Designing an antibody Fv against NADH dehydrogenase [ubiquinone] 1 alpha subcomplex subunit 2

Target sequence: MAAAVVRGLGSALAKNLREIRIHVCQTSAASKGTRDFVEQHYVDLKRANADFPILVRECSGVEARLWARYDLGKERSVSLDNMSVDQVAQSLHTLVQAKP

Starting Fv: VH: DVQLQESGPSLVKPSQTLSLTCSVTGDSISSSTWSWIRKFPGNRLEYMGYVNDNGYSGYNPSLKSRISITRDTSKNQYYLDLNSVTTEDTATYYCANWFLNYWGQGTLVTVSA VL: DIVLTQSPATLSVTPGNSVSLSCRASQSDVTSAHWYQQKSHESPRLLIKFTDQLESGIPSRFSGSGSGTDFTLSINSVETEDFGMYFCQQFENNFITFGGGTKLEIK

Computed backbone of the complex, before any changes:
């Protein structure tokens, strides 16, 4: 399911976005779905979007959070705490489609 | 293929707890997020909540603290408990996956004295 | 709270004609809509995901589009099997809501 969402994004990240940042705790239960998403899907997403910045920041105790930066310095974020891999994938697709 | 089947009572008295089971075959519930949805008379759909593969649950705020969604991975089942029901809880109850592309057949639950 | 308003509530159509069903979101942070068909005595069936992506196995006469908070399901050349209820749905902030539905019925 999450793989199909990631494949559906294809090479289109730069179309609507300037940058994605993923904040994640290395060890917490709350970040497990986000760690698993990165482990399972980061490489395919980056390969499809080779010149697009996808930043993964691991910090002890940090809230898992997905940030998207759009044109004109506008940003949105969503908490990923306690989400499954499927829910993280859905949140990414929603932010990619956003037009703040 | 993934199949979902709801089971439980078709009639519940007001003030009691409505308890339903969703049995999943063709996939393990431990690897996905699973939902309950209901359809009222008059064809309105309401998303009730989920339980995910990390064991966390999320609920529709309109159901406040009346709802509990839990799972038993050893039985490949997940459950809905809705407390303190009224006749307004009469609906067809569906289980479904997170992306809402696999649904159970639905089970009608009538709340009546 | 996010409200999805579907219009019209009922749409009567002669088979062979084309129709469009509307779904409007109450908040600008709703960026995509998903569309379901439900026929009598059946479970809902996903038609369109992420506004314009056709679900596998769904006929190509179904299509979706969106502009701002307005989302549209189009059915080109309605067939008799298409009559039933249609719902839009959204996934904002891990919160799922459905529209009130449009009934598509034979004229």
């Amino acid at each position: 399911m999450a793989a199909a969402v990631v494949r559906g994004l294809g090479s289109a990240l730069a179309k609507n976005l300037r940058e994605i940042r993923i904040h994640v705790c290395q060890t917490s239960a709350a970040s497990k779905g986000t760690r698993d998403f990165v482990e399972q899907h980061y490489v395919d997403l980056k390969r499809a979007n080779a010149d697009f910045p996808i930043l993964v920041r691991e910090c002890s105790g940090v809230e898992a959070r997905l940030w998207a930066r759009y044109d004109l310095g506008k940003e949105r974020s969503v908490s990923l705490d306690n989400m499954s891999v499927d829910q993280v994938a859905q949140s990414l697709h929603t932010l990619v489609q956003a037009k703040p | 293929d993934v199949q979902l089947q709801e089971s439980g009572p078709s009639l519940v008295k007001p003030s009691q707890t409505l308890s339903l089971t969703c049995s999943v075959t063709g996939d393990s519930i431990s690897s996905s997020t699973w939902s309950w949805i209901r359809k009222f008379p008059g064809n309105r759909l309401e998303y009730m909540g989920y339980v995910n593969d990390n064991g966390y649950s999320g609920y529709n705020p309109s159901l406040k603290s009346r709802i509990s969604i839990t799972r038993d991975t050893s039985k490949n089942q997940y459950y809905l408990d809705l407390n303190s029901v009224t006749t307004e809880d009469t609906a067809t109850y569906y289980c479904a996956n997170w992306f809402l592309n696999y649904w159970g057949q639905g089970t009608l639950v009538t709340v009546s004295a | 709270d996010i409200v999805l308003t579907q219009s019209p509530a009922t749409l009567s159509v002669t088979p062979g004609n084309s129709v469009s069903l509307s779904c409007r979101a109450s908040q600008s942070d709703v960026t995509s809509a998903h569309w379901y068909q439900q026929k009598s005595h059946e479970s809902p069936r996903l038609l369109i995901k992420f506004t314009d992506q056709l679900e596998s196995g769904i006929p190509s006469r179904f299509s979706g589009s969106g502009s701002g908070t307005d989302f549209t399901l189009s059915i080109n050349s309605v067939e008799t099997e298409d009559f039933g209820m249609y719902f839009c749905q959204q996934f904002e902030n891990n919160f799922i809501t459905f529209g009130g539905g449009t009934k598509l019925e034979i004229k």

The target is a small subunit of mitochondrial complex I. The starting Fv sits on a helix running through Asp86, Gln87, Gln90, His93, Thr94 and Gln97, the preceding loop from Asn82 to Ser84, and Met1 and Val5 near the N-terminus. Binder residues always carry VH or VL here, and residues without a prefix are the target's. Numbering is sequential along each chain.

All structures and binding effects are computed, not measured. Each variant is built on the reference, the best design so far.

The first variant combines VL Val30Arg, VL Gln53Glu and VL Phe91Tyr. VL Val30 has no stable contact, VL Gln53 grazes Gly8 and His93, and VL Phe91 rests on Gln90. Are these edits worth keeping? Yes, predicted binding improves, and this becomes the reference. VL Glu53 hydrogen-bonds to His93, VL Tyr91 stays on Gln90, and VL Arg30 finds no steady partner. The VH Thr33 backbone also gains a bond to Asp86. A carboxylate is a good acceptor for histidine, which may explain the gain, though no edit is tested alone.

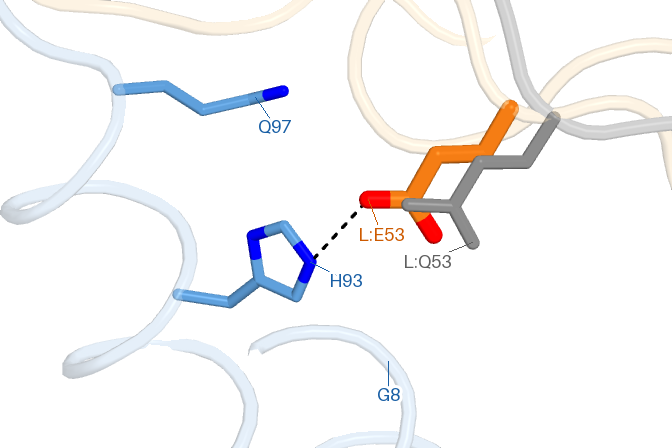
VL Gln53Glu near Gly8, His93 and Gln97, with the old side chain gray, the new one orange and target residues blue. The close-ups each come from a single predicted structure, whose polar contacts are dashed; the description keeps to bonds found in a majority of the models.

VH Phe99, in CDR-H3, lies against Met1, Ala2, Val5, Asp86 and Gln90. Does VH Phe99Tyr raise, lower or preserve binding? It lowers predicted binding sharply. The tyrosine hydrogen-bonds to Asp86 and the Ala2 backbone but loses Gln90, while VL Ser32 and the VL Phe50 backbone lose their bonds to Gln97. Accommodating a hydroxyl here may shift the Fv, costing more than the new bonds repay.

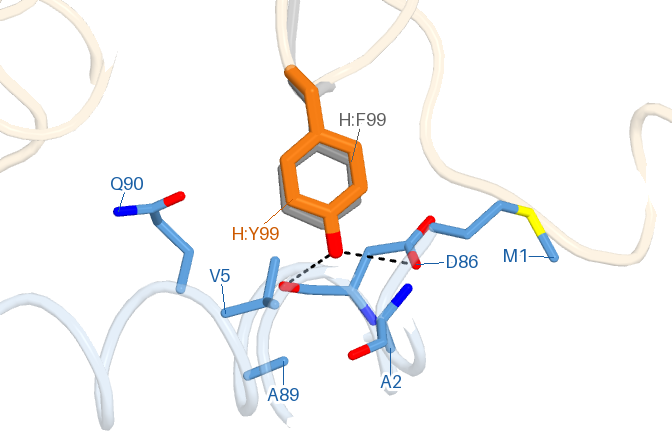
VH Phe99Tyr among Met1, Ala2, Val5, Asp86 and Gln90.

VH Ser32 only brushes Asp86, and VH Tyr56 leans on Asn82. Does pairing VH Ser32Gln with VH Tyr56His help, hurt or do neither? It hurts, by prediction. The glutamine merely skims Met1 and Asp86, and the histidine keeps Asn82, but VH Asn52 loses its hydrogen bond to Gln87. The smaller ring may support CDR-H2 less well, although either edit could be responsible.

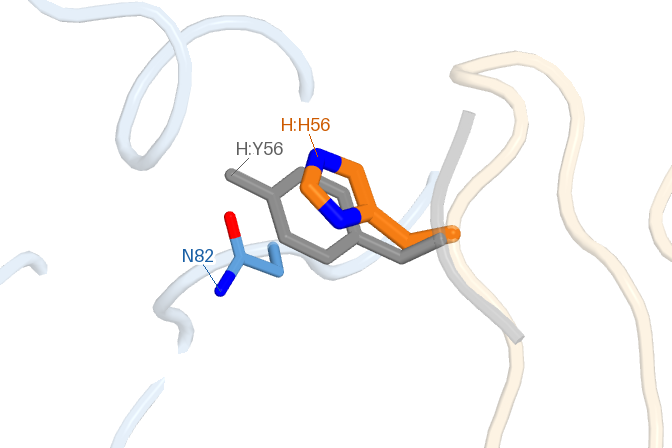
VH Tyr56His beside Asn82.

VL Glu53 hydrogen-bonds to His93, and VL Asn94 touches Met83. Does a variant with VL Glu53His and VL Asn94Leu gain or lose affinity? It loses predicted affinity. The leucine contacts both Met83 and Gln87, but the histidine gives up His93 and only grazes Gly8. The extra packing probably cannot make up for the missing hydrogen bond.

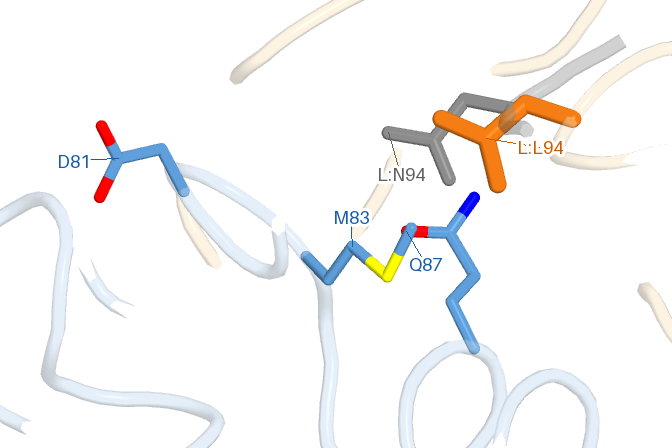
VL Asn94Leu with Asp81, Met83 and Gln87.

VH Phe99Trp puts a larger ring where phenylalanine meets the N-terminus, Asp86 and Gln90. Would it be worth adopting? No, computed binding declines. Tryptophan keeps most of the packing and hydrogen-bonds to Asp86. However, the VH Thr33 backbone loses Asp86, VL Ser32 loses Gln97, and VL Phe50 comes off Gln90. As with tyrosine, a bulkier ring bearing a donor seems to gain locally while unsettling other contacts.

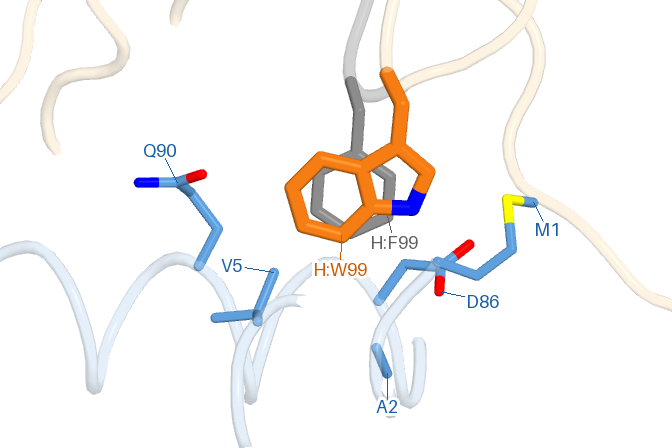
VH Phe99Trp among Met1, Ala2, Val5, Asp86 and Gln90.

VH Thr33 hydrogen-bonds to Ser84, binds Asp86 through its backbone and rests on Gln87, while VL Asp52 hardly reaches Gln97. What do VH Thr33Ile and VL Asp52Glu do to binding? They lower it greatly in the prediction, and no reliable pose emerges. Isoleucine has no hydroxyl to offer this polar patch, making it the likelier cause, but there are no contacts to confirm that.

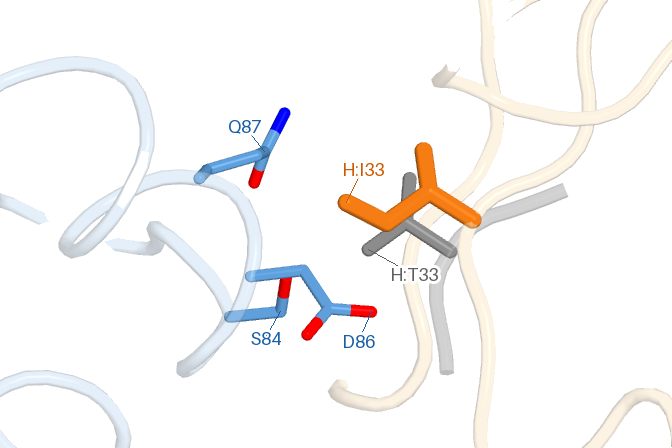
VH Thr33Ile with Ser84, Asp86 and Gln87.

VH Asn52 sits on Ser84 and hydrogen-bonds to Gln87 and the Asn82 backbone, and VL Tyr91 covers Gln90. Are VH Asn52Arg and VL Tyr91Asn helpful, harmful or neutral together? They are predicted to be very harmful. Arginine still touches Asn82 but bonds to the Ala29 backbone instead, and VL Asn91 has no lasting contact. VH Tyr56 also loses Asn82, and VL Asn94 loses Met83. Arginine is probably too long for the loop, and asparagine too short to reach Gln90.

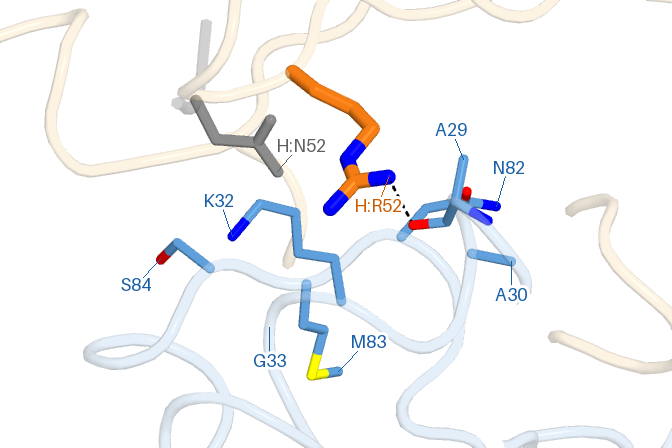
VH Asn52Arg near Ala29, Asn82, Met83 and Ser84.

VH Tyr50Asp replaces a ring in faint contact with Gln87, and VH Phe99Tyr again alters the ring between the N-terminus and the helix. Is affinity gained or lost? Much predicted affinity is lost, and the complex cannot be modelled with confidence. VH Phe99Tyr was already very costly alone, so this says little about the aspartate.

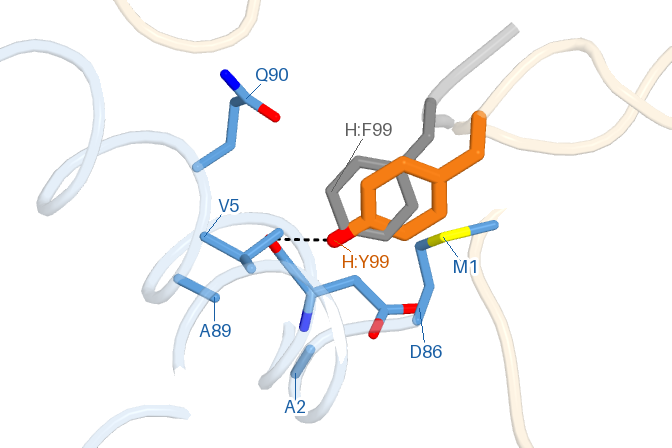
VH Phe99Tyr with Met1, Ala2, Val5, Asp86 and Gln90.

Next come VH Tyr56Leu, VH Asn101Phe and VL Phe50Asp. VH Tyr56 contacts Asn82, and VH Asn101 grazes Met1. VL Phe50 lies across Val5, Gln90 and His93, with its backbone bonded to Gln97. Should these edits stay? No, predicted binding falls steeply. The leucine keeps Asn82, and VH Phe101 holds nothing steadily. VL Asp50 touches Gln97 and bonds to His93, but leaves Val5 and Gln90. VL Glu53 loses its own bond to His93, and VH Asn52 loses Gln87. The aspartate may simply displace an existing acceptor while sacrificing a broad nonpolar face.

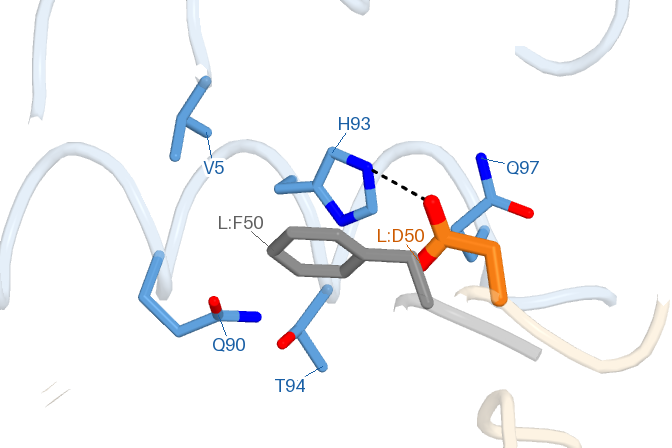
VL Phe50Asp with Val5, Gln90, His93 and Gln97.

VH Tyr102 rests on Met1, and VL Phe50 still spans Val5, Gln90 and His93. Do VH Tyr102Arg and VL Phe50His raise, lower or preserve binding? They lower modelled binding. Arginine lets go of Met1. Histidine keeps His93 and the backbone bond to Gln97 but loses Val5 and Gln90, and the VH Thr33 backbone loses Asp86. Both edits make an aromatic side chain more polar, which probably suits methionine and valine poorly.

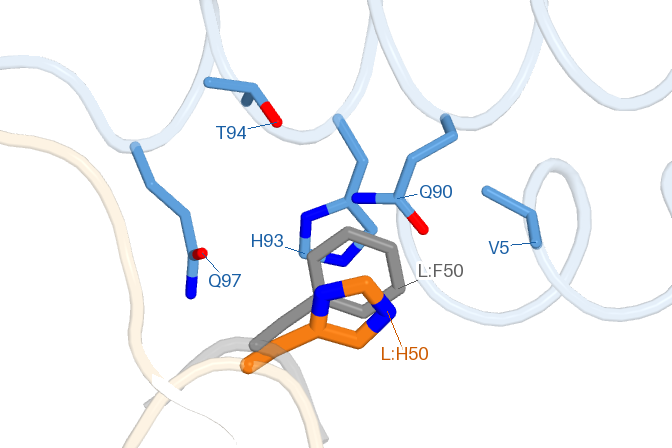
VL Phe50His with Val5, Gln90, His93 and Gln97.

VL Asp29, in CDR-L1, just reaches Arg76. Does VL Asp29Glu help or hurt? It is about neutral for predicted binding, and the reference stands. Glutamate touches Arg76 just as lightly, so lengthening the acid does not produce a salt bridge.

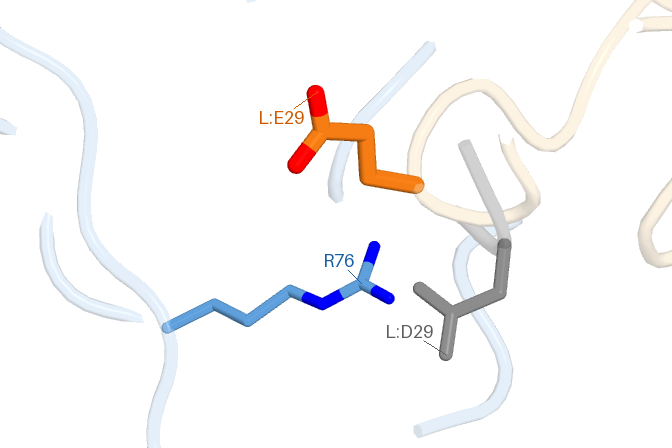
VL Asp29Glu beside Arg76.

VH Asp53 skims Ser84, and VH Phe99 sits among Met1, Ala2, Val5, Asp86 and Gln90. Does combining VH Asp53Ser with VH Phe99Leu gain or lose affinity? It gains predicted affinity, and both edits enter the reference. Serine still only skims Ser84, while leucine keeps Met1, Val5 and Gln90. New hydrogen bonds join VH Thr33 to Asp86, VH Trp98 to Gln90 and VL Glu53 to Gln97. In exchange, VH Trp98 leaves Asp86, and VL Ser32 and the VL Phe50 backbone lose their bonds to Gln97. A compact nonpolar residue may let its neighbours settle better, though removing an acid near Asp86 could also contribute.

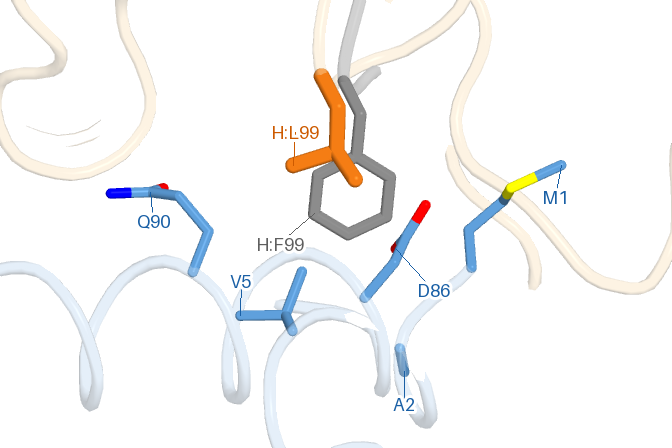
VH Phe99Leu among Met1, Ala2, Val5, Asp86 and Gln90.

VH Tyr50 brushes Gln87, VL Tyr91 covers Gln90, and VL Asn94 meets Met83. Would VH Tyr50Leu, VL Tyr91Ala and VL Asn94Gly be worth keeping? No, predicted binding drops a long way, with no trustworthy pose. Shrinking these side chains together may hollow out the interface, but their separate effects are unknown.

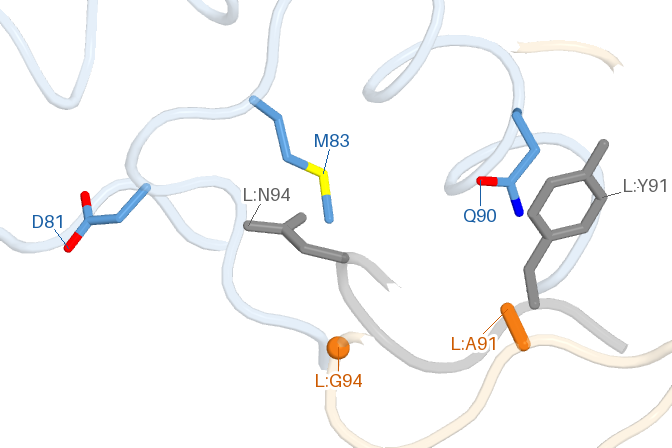
VL Asn94Gly and VL Tyr91Ala near Asp81, Met83 and Gln90, with the variant laid onto the reference pose.

VL Ser32 now makes only glancing contact with Thr94 and Gln97. Which way does VL Ser32Val move binding? It raises predicted binding, and the edit is carried forward. Valine packs against Thr94, Gln97 and Ala98. VL Arg30 gains contact with Tyr70 and Pro100, and VL Gly68 forms a backbone-to-backbone bond with Lys99, although VL Glu53 loses Gln97. This edit stands alone, so it earns the credit. Its methyl groups probably fill a gap at the helix end and help seat the target's tail against VL.

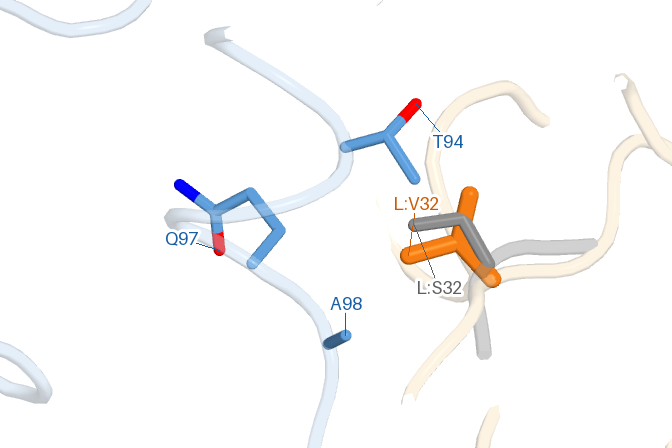
VL Ser32Val with Thr94, Gln97 and Ala98.

VH Leu99 lies on Val5 and Gln90, and the VL Asp29 backbone now bonds to Arg76. Do VH Leu99Lys and VL Asp29Glu help, hurt or leave things unchanged? They hurt computed binding. Lysine leaves Val5 and only grazes Met1 and Gln90, while glutamate barely reaches Arg76. VH Trp98 loses its bond to Gln90, VH Tyr102 loses Met1, and VL Arg30 no longer packs on Arg76. Gains elsewhere, including a salt bridge from VL Asp52 to Lys99 and a bond from VL Tyr91 to Gln90, do not compensate. Since VL Asp29Glu was neutral on an earlier reference, a charge beside Val5 is the likelier problem.

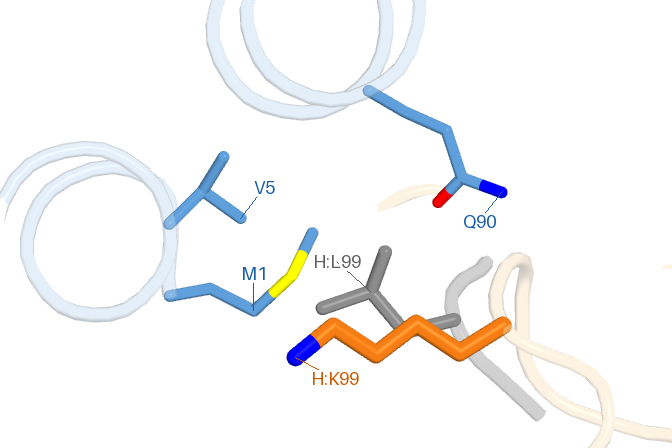
VH Leu99Lys with Met1, Val5 and Gln90.

VH Asn52 holds Asn82, Ser84 and Gln87. VL Arg30 lies on Tyr70, Arg76 and Pro100, and VL Phe50 on His93, Thr94 and Gln97. Does a variant with VH Asn52Asp, VL Arg30Tyr and VL Phe50Trp gain or lose affinity? It suffers a large predicted loss, and its pose is uncertain. Aspartate lacks asparagine's donor group, and the larger rings may not fit, but no contacts are available to tell these explanations apart.

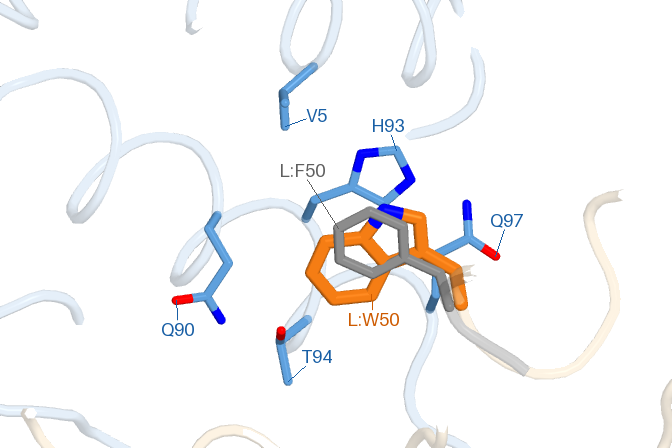
VL Phe50Trp near Gln90, His93, Thr94 and Gln97, with the variant laid onto the reference pose.

The best design carries VH Asp53Ser, VH Phe99Leu, VL Val30Arg, VL Ser32Val, VL Gln53Glu and VL Phe91Tyr. It is predicted to bind far better than the start, with a confidently modelled interface.

Final Fv: VH: DVQLQESGPSLVKPSQTLSLTCSVTGDSISSSTWSWIRKFPGNRLEYMGYVNSNGYSGYNPSLKSRISITRDTSKNQYYLDLNSVTTEDTATYYCANWLLNYWGQGTLVTVSA VL: DIVLTQSPATLSVTPGNSVSLSCRASQSDRTVAHWYQQKSHESPRLLIKFTDELESGIPSRFSGSGSGTDFTLSINSVETEDFGMYFCQQYENNFITFGGGTKLEIK

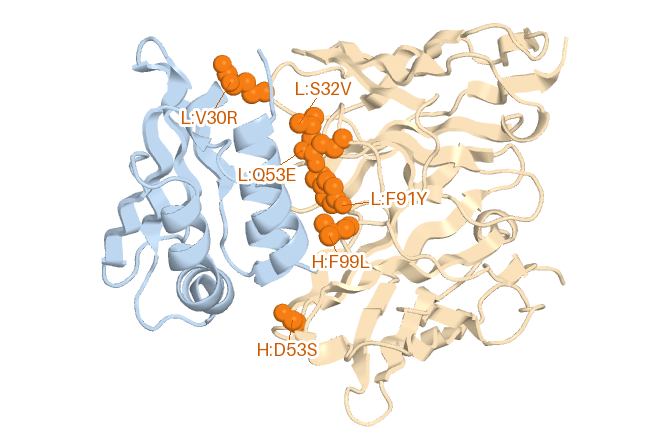
The final complex, with the target pale blue, the binder pale orange and side chains that differ from the start as orange spheres.

Along Asn82 to Gln87, the predictions favor short polar side chains, with VH Thr33, VH Asn52 and VH Asn54 supplying hydrogen bonds and VH Tyr56 covering Asn82. Near Met1 and Val5 they favor nonpolar surface, from a compact VH Leu99 and the ring of VH Tyr102. Further along the helix they favor aromatics, with VH Trp98 and VL Tyr91 at Gln90 and VL Phe50 over His93, Thr94 and Gln97. His93 appears to suit an acceptor such as VL Glu53. The helix end suits a small hydrophobic residue, VL Val32, with VL Arg30 and the VL Gly68 backbone meeting the tail beyond it.

The predictions argue against tyrosine or tryptophan at VH position 99, and probably against a charge there. With less certainty, because the edits came in groups, they also discourage replacing VH Thr33, VH Asn52 or VL Phe50, or shrinking VL Tyr91. On this target, a new hydrogen bond tends not to pay when established contacts are lost to make it.